# Minibinder design against a Knr4/Smi1-like protein

The target is a Knr4/Smi1-like domain-containing protein from Gimesia.

Target sequence: MSISKPVRQEEMLPPFEKIGEENWSQKLRKLLNSFDIPLPAPVSSAEIQEREQALALTFPVPLKTFLLEFGPISFDYVELLPPSQISRATELWFADKLDENPVDYLIVANAGGPDNQFVIELKNGHCLLARHDSAKLESCVTCFDDLIRISCIGLYTGYYGWDDLELVEMQSKLMQELFGVIL

Starting binder: MEKSSIESLFEFLLAERYKAIARRLGSEEAYAEQEEVYRRLRRGEIDSEEFARRMREIIERARR

Predicted starting complex, target first:
Amino acid sequence: MSISKPVRQEEMLPPFEKIGEENWSQKLRKLLNSFDIPLPAPVSSAEIQEREQALALTFPVPLKTFLLEFGPISFDYVELLPPSQISRATELWFADKLDENPVDYLIVANAGGPDNQFVIELKNGHCLLARHDSAKLESCVTCFDDLIRISCIGLYTGYYGWDDLELVEMQSKLMQELFGVIL
Amino acid sequence: MEKSSIESLFEFLLAERYKAIARRLGSEEAYAEQEEVYRRLRRGEIDSEEFARRMREIIERARR
């Protein structure tokens, strides 16, 4: 048995604050191994450079750093795309329904399927949810690092069951405390 | 206080998880009920506690 069911929200804290900090990848590997999450092959810098050239942009540094270390991993809420599938948000099938021109947003992950996707606003690194049934890109977190950290927290309800109401409530409180309302 | 964007994201993600359970059980009825419960949450007709309770009740009925 690789992981004990958490009884306090502090037991679900993500293992790092920033991608690129000391031992961030080692800490994340330990967590993923505890949940038996398979690791894909890391992507090469050449693959990233080729895609950046094709899109005429530079990937945000945390995304690039993550892809080089873990590749297009999928765990919990986030299904990270390989570089060949990372595109400008004008490629969303519902892009013409959006309130704004999404050309400077980068599609980086599926959010539980291909009809709703996470995007990064290139000018500031903010992550947003692009929903097929909404004209507005919905703010989520201010950086890609935190998008990965949300998936880390989500592993616990994915592992112990979605009908454990105490666990779900602890997860919700933790996400609010780490990424939500500032009092 | 207005609902935060992270709270809205969490509610979306949780709804997707419950609907995935309904799909694994093969229950189109449960799936449709859960979509409506999420829509009520989005419209402000129910709060997050009631949302979670109703989503669980739908799955419990579908398992029986």
């Amino acid at each position: 048995m690789s992981i004990s069911k958490p009884v306090r929200q502090e037991e679900m804290l993500p293992p790092f604050e920033k991608i690129g900090e000391e031992n961030w990848s080692q800490k994340l590997r330990k967590l993923l191994n505890s949940f038996d999450i398979p690791l894909p092959a890391p992507v090469s810098s050449a693959e990233i450079q080729e895609r950046e050239q094709a899109l005429a942009l530079t990937f945000p540094v945390p995304l690039k750093t993550f892809l080089l270390e873990f590749g297009p991993i999928s765990f919990d809420y986030v299904e990270l795309l390989p570089p060949s599938q990372i595109s400008r948000a004008t490629e969303l099938w519902f892009a013409d329904k959006l309130d704004e021109n999404p050309v400077d947003y980068l599609i980086v992950a599926n959010a539980g399927g291909p009809d709703n996707q996470f995007v990064i606003e290139l000018k500031n690194g903010h992550c947003l949810l692009a929903r097929h049934d909404s004209a507005k890109l919905e703010s989520c977190v201010t950086c890609f690092d935190d998008l990965i950290r949300i998936s880390c927290i989500g592993l616990y309800t994915g592992y112990y069951g979605w009908d454990d109401l105490e666990l779900v409530e602890m997860q919700s409180k933790l996400m609010q405390e780490l990424f939500g309302v500032i009092l | 206080m207005e609902k935060s964007s992270i709270e809205s994201l969490f509610e979306f993600l949780l709804a997707e998880r419950y609907k995935a359970i309904a799909r694994r059980l093969g229950s189109e009825e449960a799936y449709a009920e859960q979509e409506e419960v999420y829509r009520r949450l989005r419209r402000g007709e129910i709060d997050s506690e009631e949302f979670a309770r109703r989503m669980r009740e739908i799955i419990e009925r579908a398992r029986r």

All structures and effects on binding described here come from computation, not experiment.

## 1. F12N, L14E, Y18L, R56L

Binder F12 packs against target N116, L129 and R131, and binder R56 against target L165. The binder's L14 and Y18 only graze the surface around target V168.

The variant ranks worse than the starting design, which remains the parent. No reliable binding mode emerges. Trading a packed aromatic ring for a small polar amide is a plausible cause, though the four effects cannot be separated.

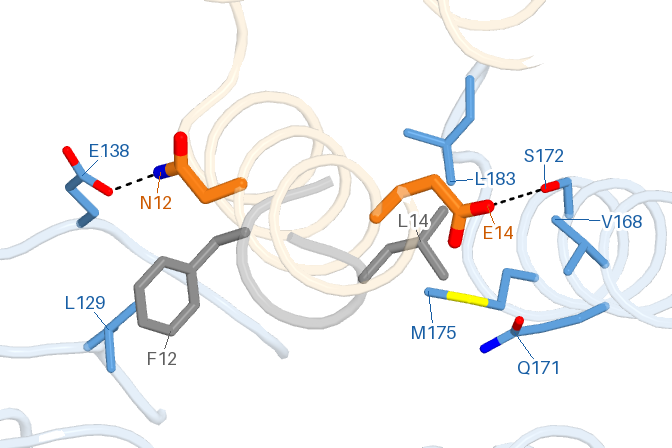
F12N and L14E near target L129, V168 and M175, with old side chains in gray, new ones in orange and target residues in blue. Dashes in these pictures mark polar contacts in a single prediction; the text follows the consensus of the predictions, so the two can differ.

## 2. S5P, E7D, S8V, R63K

Binder S5 rests on target S139, E7 brushes target Q176, and S8 has no consistent partner. Binder R63 forms a salt bridge with target D163.

This combination is expected to be a stronger binder and becomes the parent. P5 reaches target L183 as well as S139, while D7 and V8 touch the target only lightly and K63 gives up the salt bridge. Proline is often tolerated at the start of a helix and may add useful nonpolar surface here, but its contribution is not isolated.

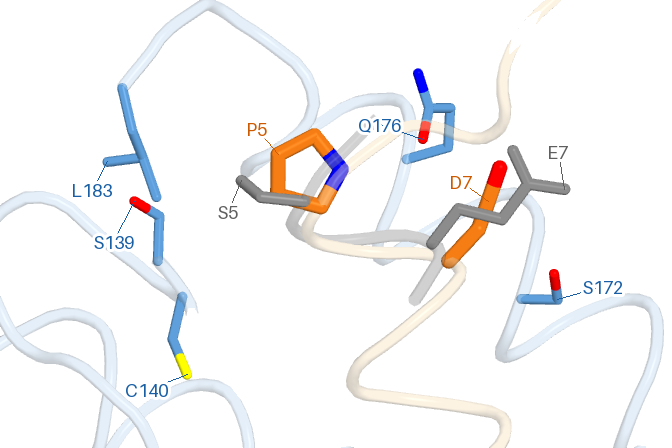
S5P and E7D beside target S139, Q176 and L183.

## 3. F10L

Binder F10 lies against target V168, Q171, S172 and M175, all on one helix.

With leucine here, the design ranks worse, and the parent is kept. L10 retains only M175, and binder Y18 loses a hydrogen bond to the backbone of target W162. Leucine is probably too small to cover the surface that the ring spans.

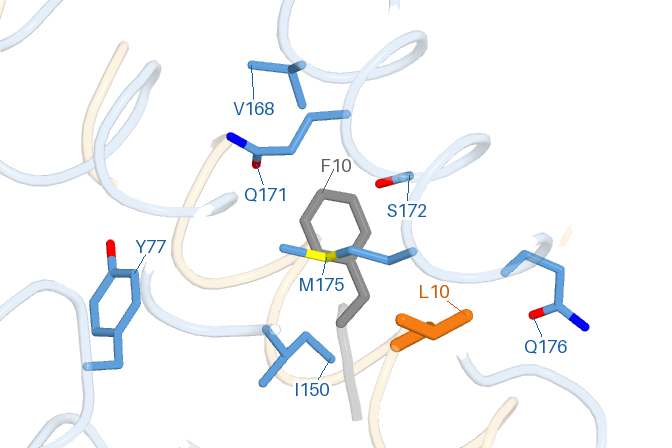
F10L facing target V168, Q171, S172 and M175.

## 4. P5R, D7G, L13M, R17M

In the parent, P5 contacts target S139 and L183, and D7 grazes target Q176. Farther along the first helix, binder L13 and R17 both lean on target Y77, with R17 also meeting W162.

The result is expected to be a much weaker binder and is dropped. Its placement on the target is uncertain. Glycine may loosen the helix, and the methionines may suit Y77 less well than the residues they replace.

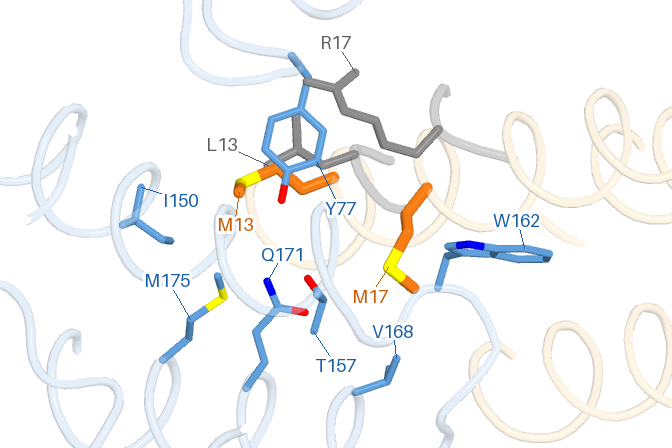
R17M and L13M near target Y77, T157 and W162.

## 5. L13F, R17Y, Y18F, Y38F

Binder L13 and R17 share target Y77, and R17 also touches target W162. Binder Y18 hydrogen-bonds to the backbone of that tryptophan, and Y38 to target R131.

This variant ranks far worse than the parent and yields no dependable complex. Both tyrosine-to-phenylalanine substitutions remove a hydrogen-bonding hydroxyl, and the new rings at 13 and 17 could crowd Y77. Either might contribute.

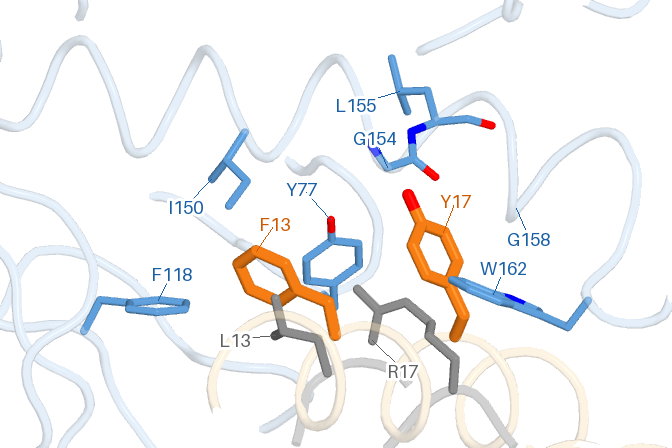
R17Y and L13F near target Y77, F118 and W162.

## 6. F12L

The ring of binder F12 sits against target N116, L129 and R131, on the target's strands.

Leucine alone makes the design rank far worse, so F12 stays. The model no longer settles on a binding mode. Since leucine is also hydrophobic, the site probably needs the size or flat face of the ring.

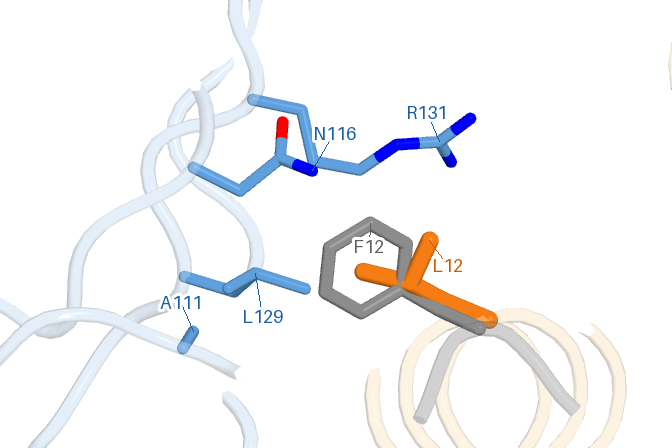
F12L beside target A111, N116, L129 and R131.

## 7. F12L, L13A, L14V, R42Q

Besides F12 on the target's strands, these substitutions affect binder L13 on target Y77 and L14 on target W162. Binder R42 pairs with target D133 while lying close to the like-charged target R131.

A much weaker binder is expected, and the parent stands. There is no trustworthy pose to inspect. F12L was damaging alone and could explain this result, so little can be learned about the other three.

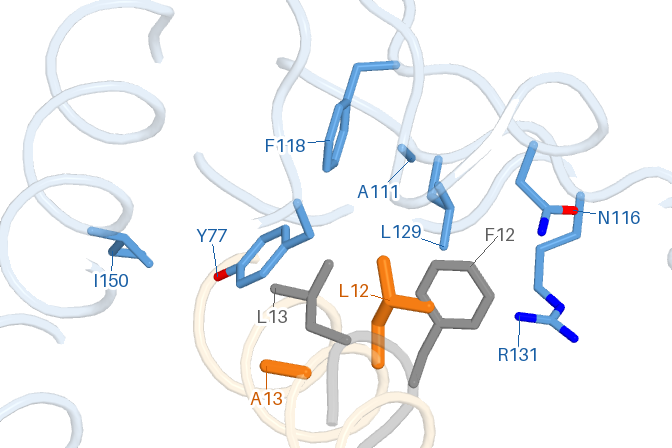
F12L and L13A near target Y77, N116, F118 and L129.

## 8. R17M

Binder R17 packs against the aromatic side chains of target Y77 and W162.

The single substitution ranks far worse and is not kept. No convincing complex forms. Methionine is long and flexible like arginine, so the missing guanidinium group seems to matter, perhaps through cation–π interactions or attraction to nearby target D76. This loss could also account for variant 4.

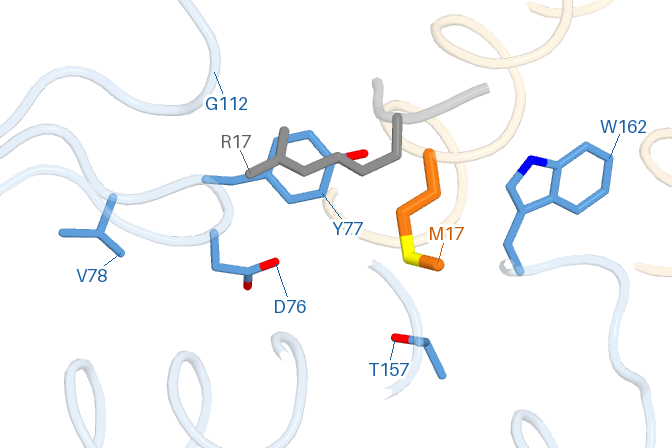
R17M among target D76, Y77, T157 and W162.

## 9. S4E, I21N, R42L, R56Y

Binder S4 hydrogen-bonds to target Q176, and I21 skims target W162. Binder R42 bridges to target D133 near R131, while R56 rests on target D163.

Compared with the parent, the variant ranks worse and is set aside. E4 has no steady partner, and N21, L42 and Y56 pack on target W162, R131 and L165, respectively. The binder shifts toward target V181 and I182, with F10 leaving target V168 and S172 and F12 leaving target R131. These losses, with those of the hydrogen bond and salt bridge, may outweigh any relief of charge repulsion.

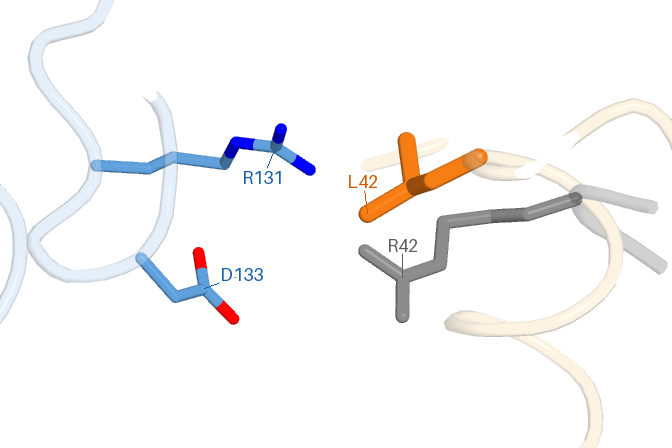
R42L beside target R131 and D133.

## 10. L9W

Binder L9, in the first helix, packs against target F118 and C140.

The tryptophan variant is expected to be a far weaker binder, so L9 is retained. It cannot be placed with confidence. The likeliest explanation is that the indole is too bulky for a space that fits leucine.

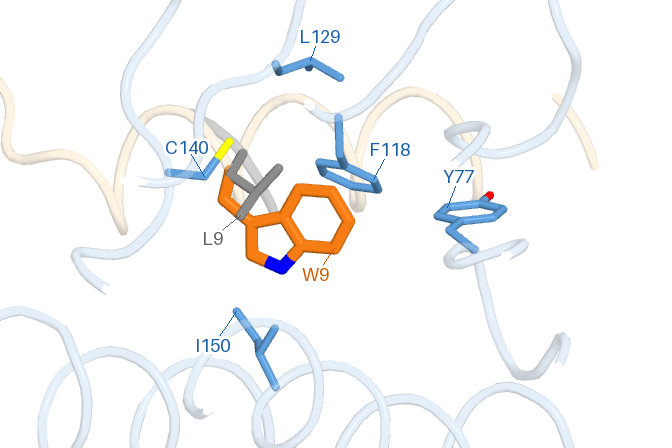
L9W near target F118, L129, C140 and I150.

## 11. I6Y

Binder I6 contacts target M175, Q176, F179 and G180.

Tyrosine ranks better and is carried into the new parent. Y6 packs against target V141, T142, D146, I150 and F179, and hydrogen-bonds to D146 and to T142, including its backbone. The binder also shifts, bringing P5 onto target C140 and letting D7 hydrogen-bond to the backbone of target I182, although Y18 loses its bond to target W162. Tyrosine probably suits this site because its ring covers nonpolar surface while its hydroxyl finds polar partners.

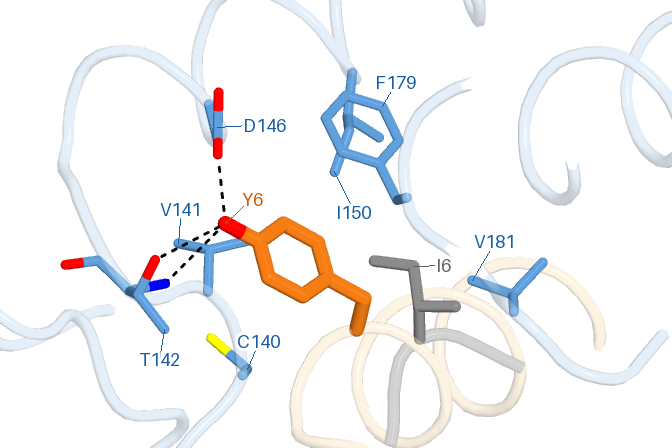
I6Y among target V141, T142, D146, I150 and F179.

## 12. L9F, F10K, E16I, R42L

Binder L9 now touches target F118, C140 and I150, and F10 spans target Q171, S172, M175, V181 and L183. Binder E16 rests on target Y77, and R42 pairs with target E138.

Together the substitutions rank far worse, leaving the parent unchanged. No binding mode is reliable. Extra bulk at 9 and a charge on the largely nonpolar surface at 10 are both plausible causes, consistent with L9W and F10L.

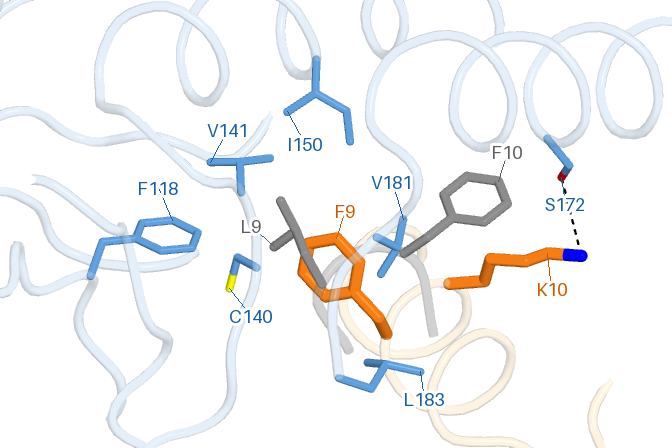
L9F and F10K near target F118, C140, I150, V181 and L183.

## 13. P5N, D7Y, I21R, R42Y

Binder P5 sits on target S139 and C140, while D7 packs on target V181 and I182 and bonds to the latter's backbone. Binder I21 contacts target W162, and R42 bridges to target E138.

This design is expected to be a weaker binder and is not adopted. R21 gains a salt bridge with target D163, and Y42 a hydrogen bond with target D133. However, N5 and Y7 make only glancing contact, and the bond to I182 disappears. The looser hold at the start of the helix may cost more than the new contacts supply.

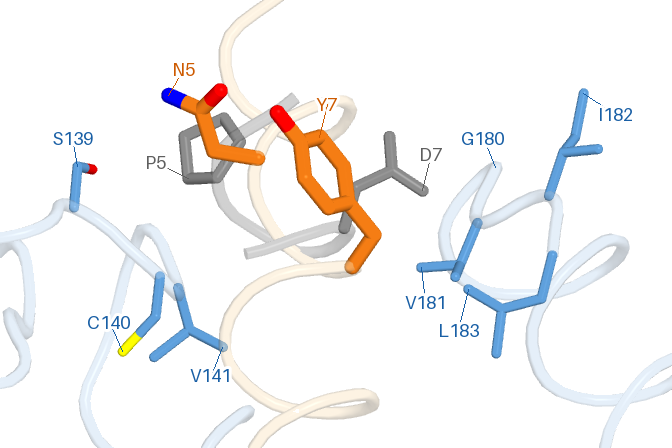
D7Y and P5N near target S139, C140, V181 and I182.

## 14. Y6V, A20R, Y38L, R42Q

Binder Y6 fills the site around target V141 and I150, hydrogen-bonding to T142 and D146. Binder A20 has no regular contact, Y38 grazes target R131, and R42 pairs with target E138.

The variant ranks far worse and is discarded. Its position on the target is unresolved. Y6V is the main suspect, since valine has neither the reach nor the hydroxyl of tyrosine.

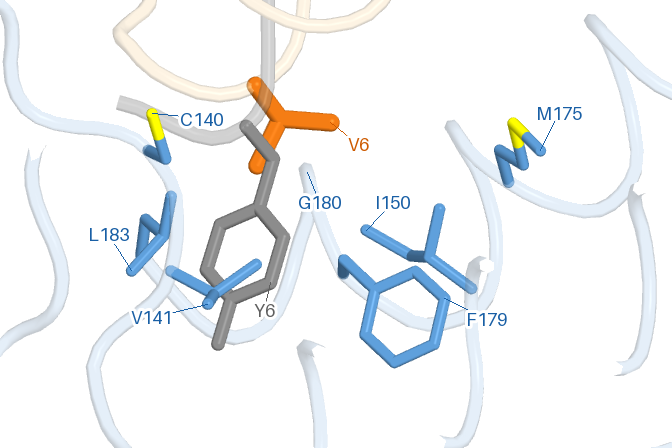
Y6V near target V141, I150, M175 and F179.

## 15. E16Q, A20S, I21M, Q34V

Binder E16 packs on target Y77, and I21 on target W162. Neither A20 nor Q34 has a steady contact with the target.

The set is expected to be a stronger binder and takes over as parent. Q16 keeps Y77 and adds a hydrogen bond to the backbone of target G112, while M21 covers target W162 and L165. S20 only brushes target Y77, and V34 makes no lasting contact. Binder Y18 gains target L165, and R24 and L25 close on target W162 as R17 leaves it. The amide's ability to donate a hydrogen bond and the wider nonpolar packing may both help, but neither is tested alone.

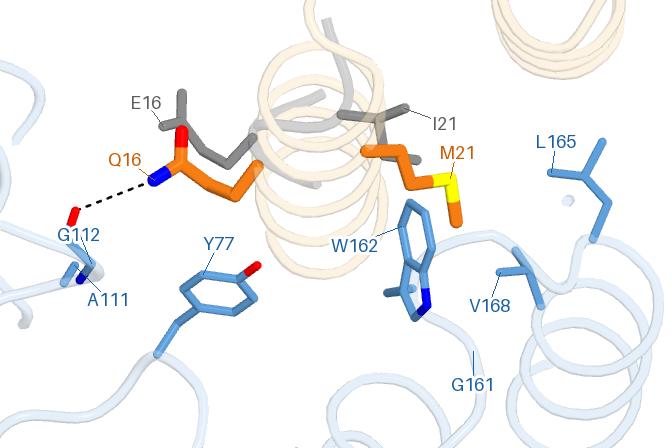
I21M and E16Q near target Y77, G112, W162 and L165.

## 16. D7E

Binder D7 lies against target V181 and I182 and hydrogen-bonds to the I182 backbone.

Restoring the original glutamate ranks far worse, so D7 remains. E7 keeps V181 but loses I182 and its hydrogen bond, and binder F51 loses target L183. The charge is unchanged, which suggests that in this pose the extra methylene puts the carboxylate out of position.

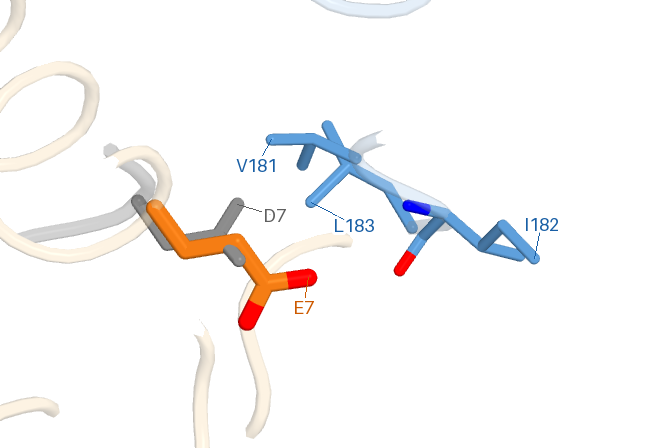
D7E beside target V181, I182 and L183.

## 17. P5W, Y6N, Y18W, E60D

Binder P5 contacts target S139 and C140, and Y6 hydrogen-bonds to target T142 and D146. Binder Y18 and E60 both pack on target L165.

A far weaker binder is expected, and the parent is kept. No credible complex is predicted. Asparagine is probably too short to replace Y6, and the tryptophans may add crowding.

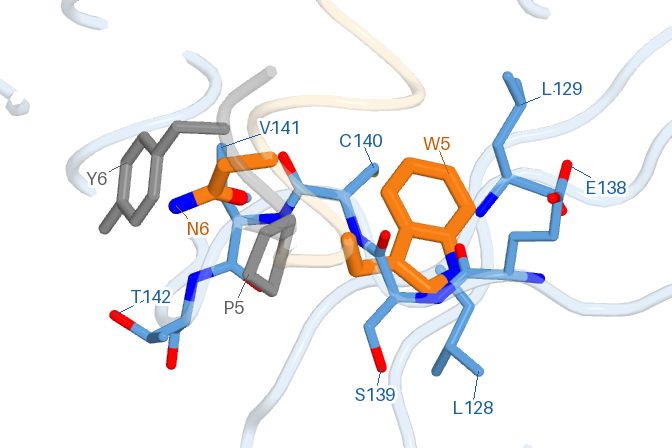
Y6N and P5W near target S139, C140, V141 and T142, with the variant laid onto the parent's pose.

## The best design and what the target favors

Variant 15 is the best design, carrying S5P, I6Y, E7D, S8V, E16Q, A20S, I21M, Q34V and R63K. It ranks far better than the start, and its interface is predicted with confidence.

Final binder: MEKSPYDVLFEFLLAQRYKSMARRLGSEEAYAEVEEVYRRLRRGEIDSEEFARRMREIIERAKR

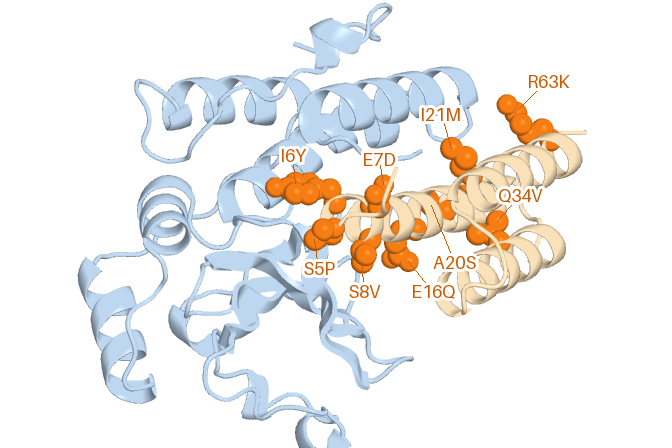
The final complex, with the target in pale blue, the binder in pale orange and side chains that differ from the start as orange spheres.

The predictions favor an interface carried by the binder's first helix. Single substitutions support tyrosine at 6 for target T142 and D146, aspartate at 7 for the target I182 backbone, and leucine at 9 against target F118 and C140. They also support phenylalanine at 10, over target M175, and at 12, against target N116 and L129. Arginine at 17 is preferred to methionine, although that comparison predates its loss of contact with target W162.

Support for P5, Q16 and M21 is less direct, because each arrived with other substitutions. In the models, binder R24, L25 and the third helix extend the interface over target W162, D163 and L165.

The predictions argue against shrinking the aromatics at 6, 10 or 12, adding bulk at 9, lengthening D7, or removing the charge at 17. Binder R42 lies near the like-charged target R131, yet no variant that replaces it ranks better, though it is never changed alone.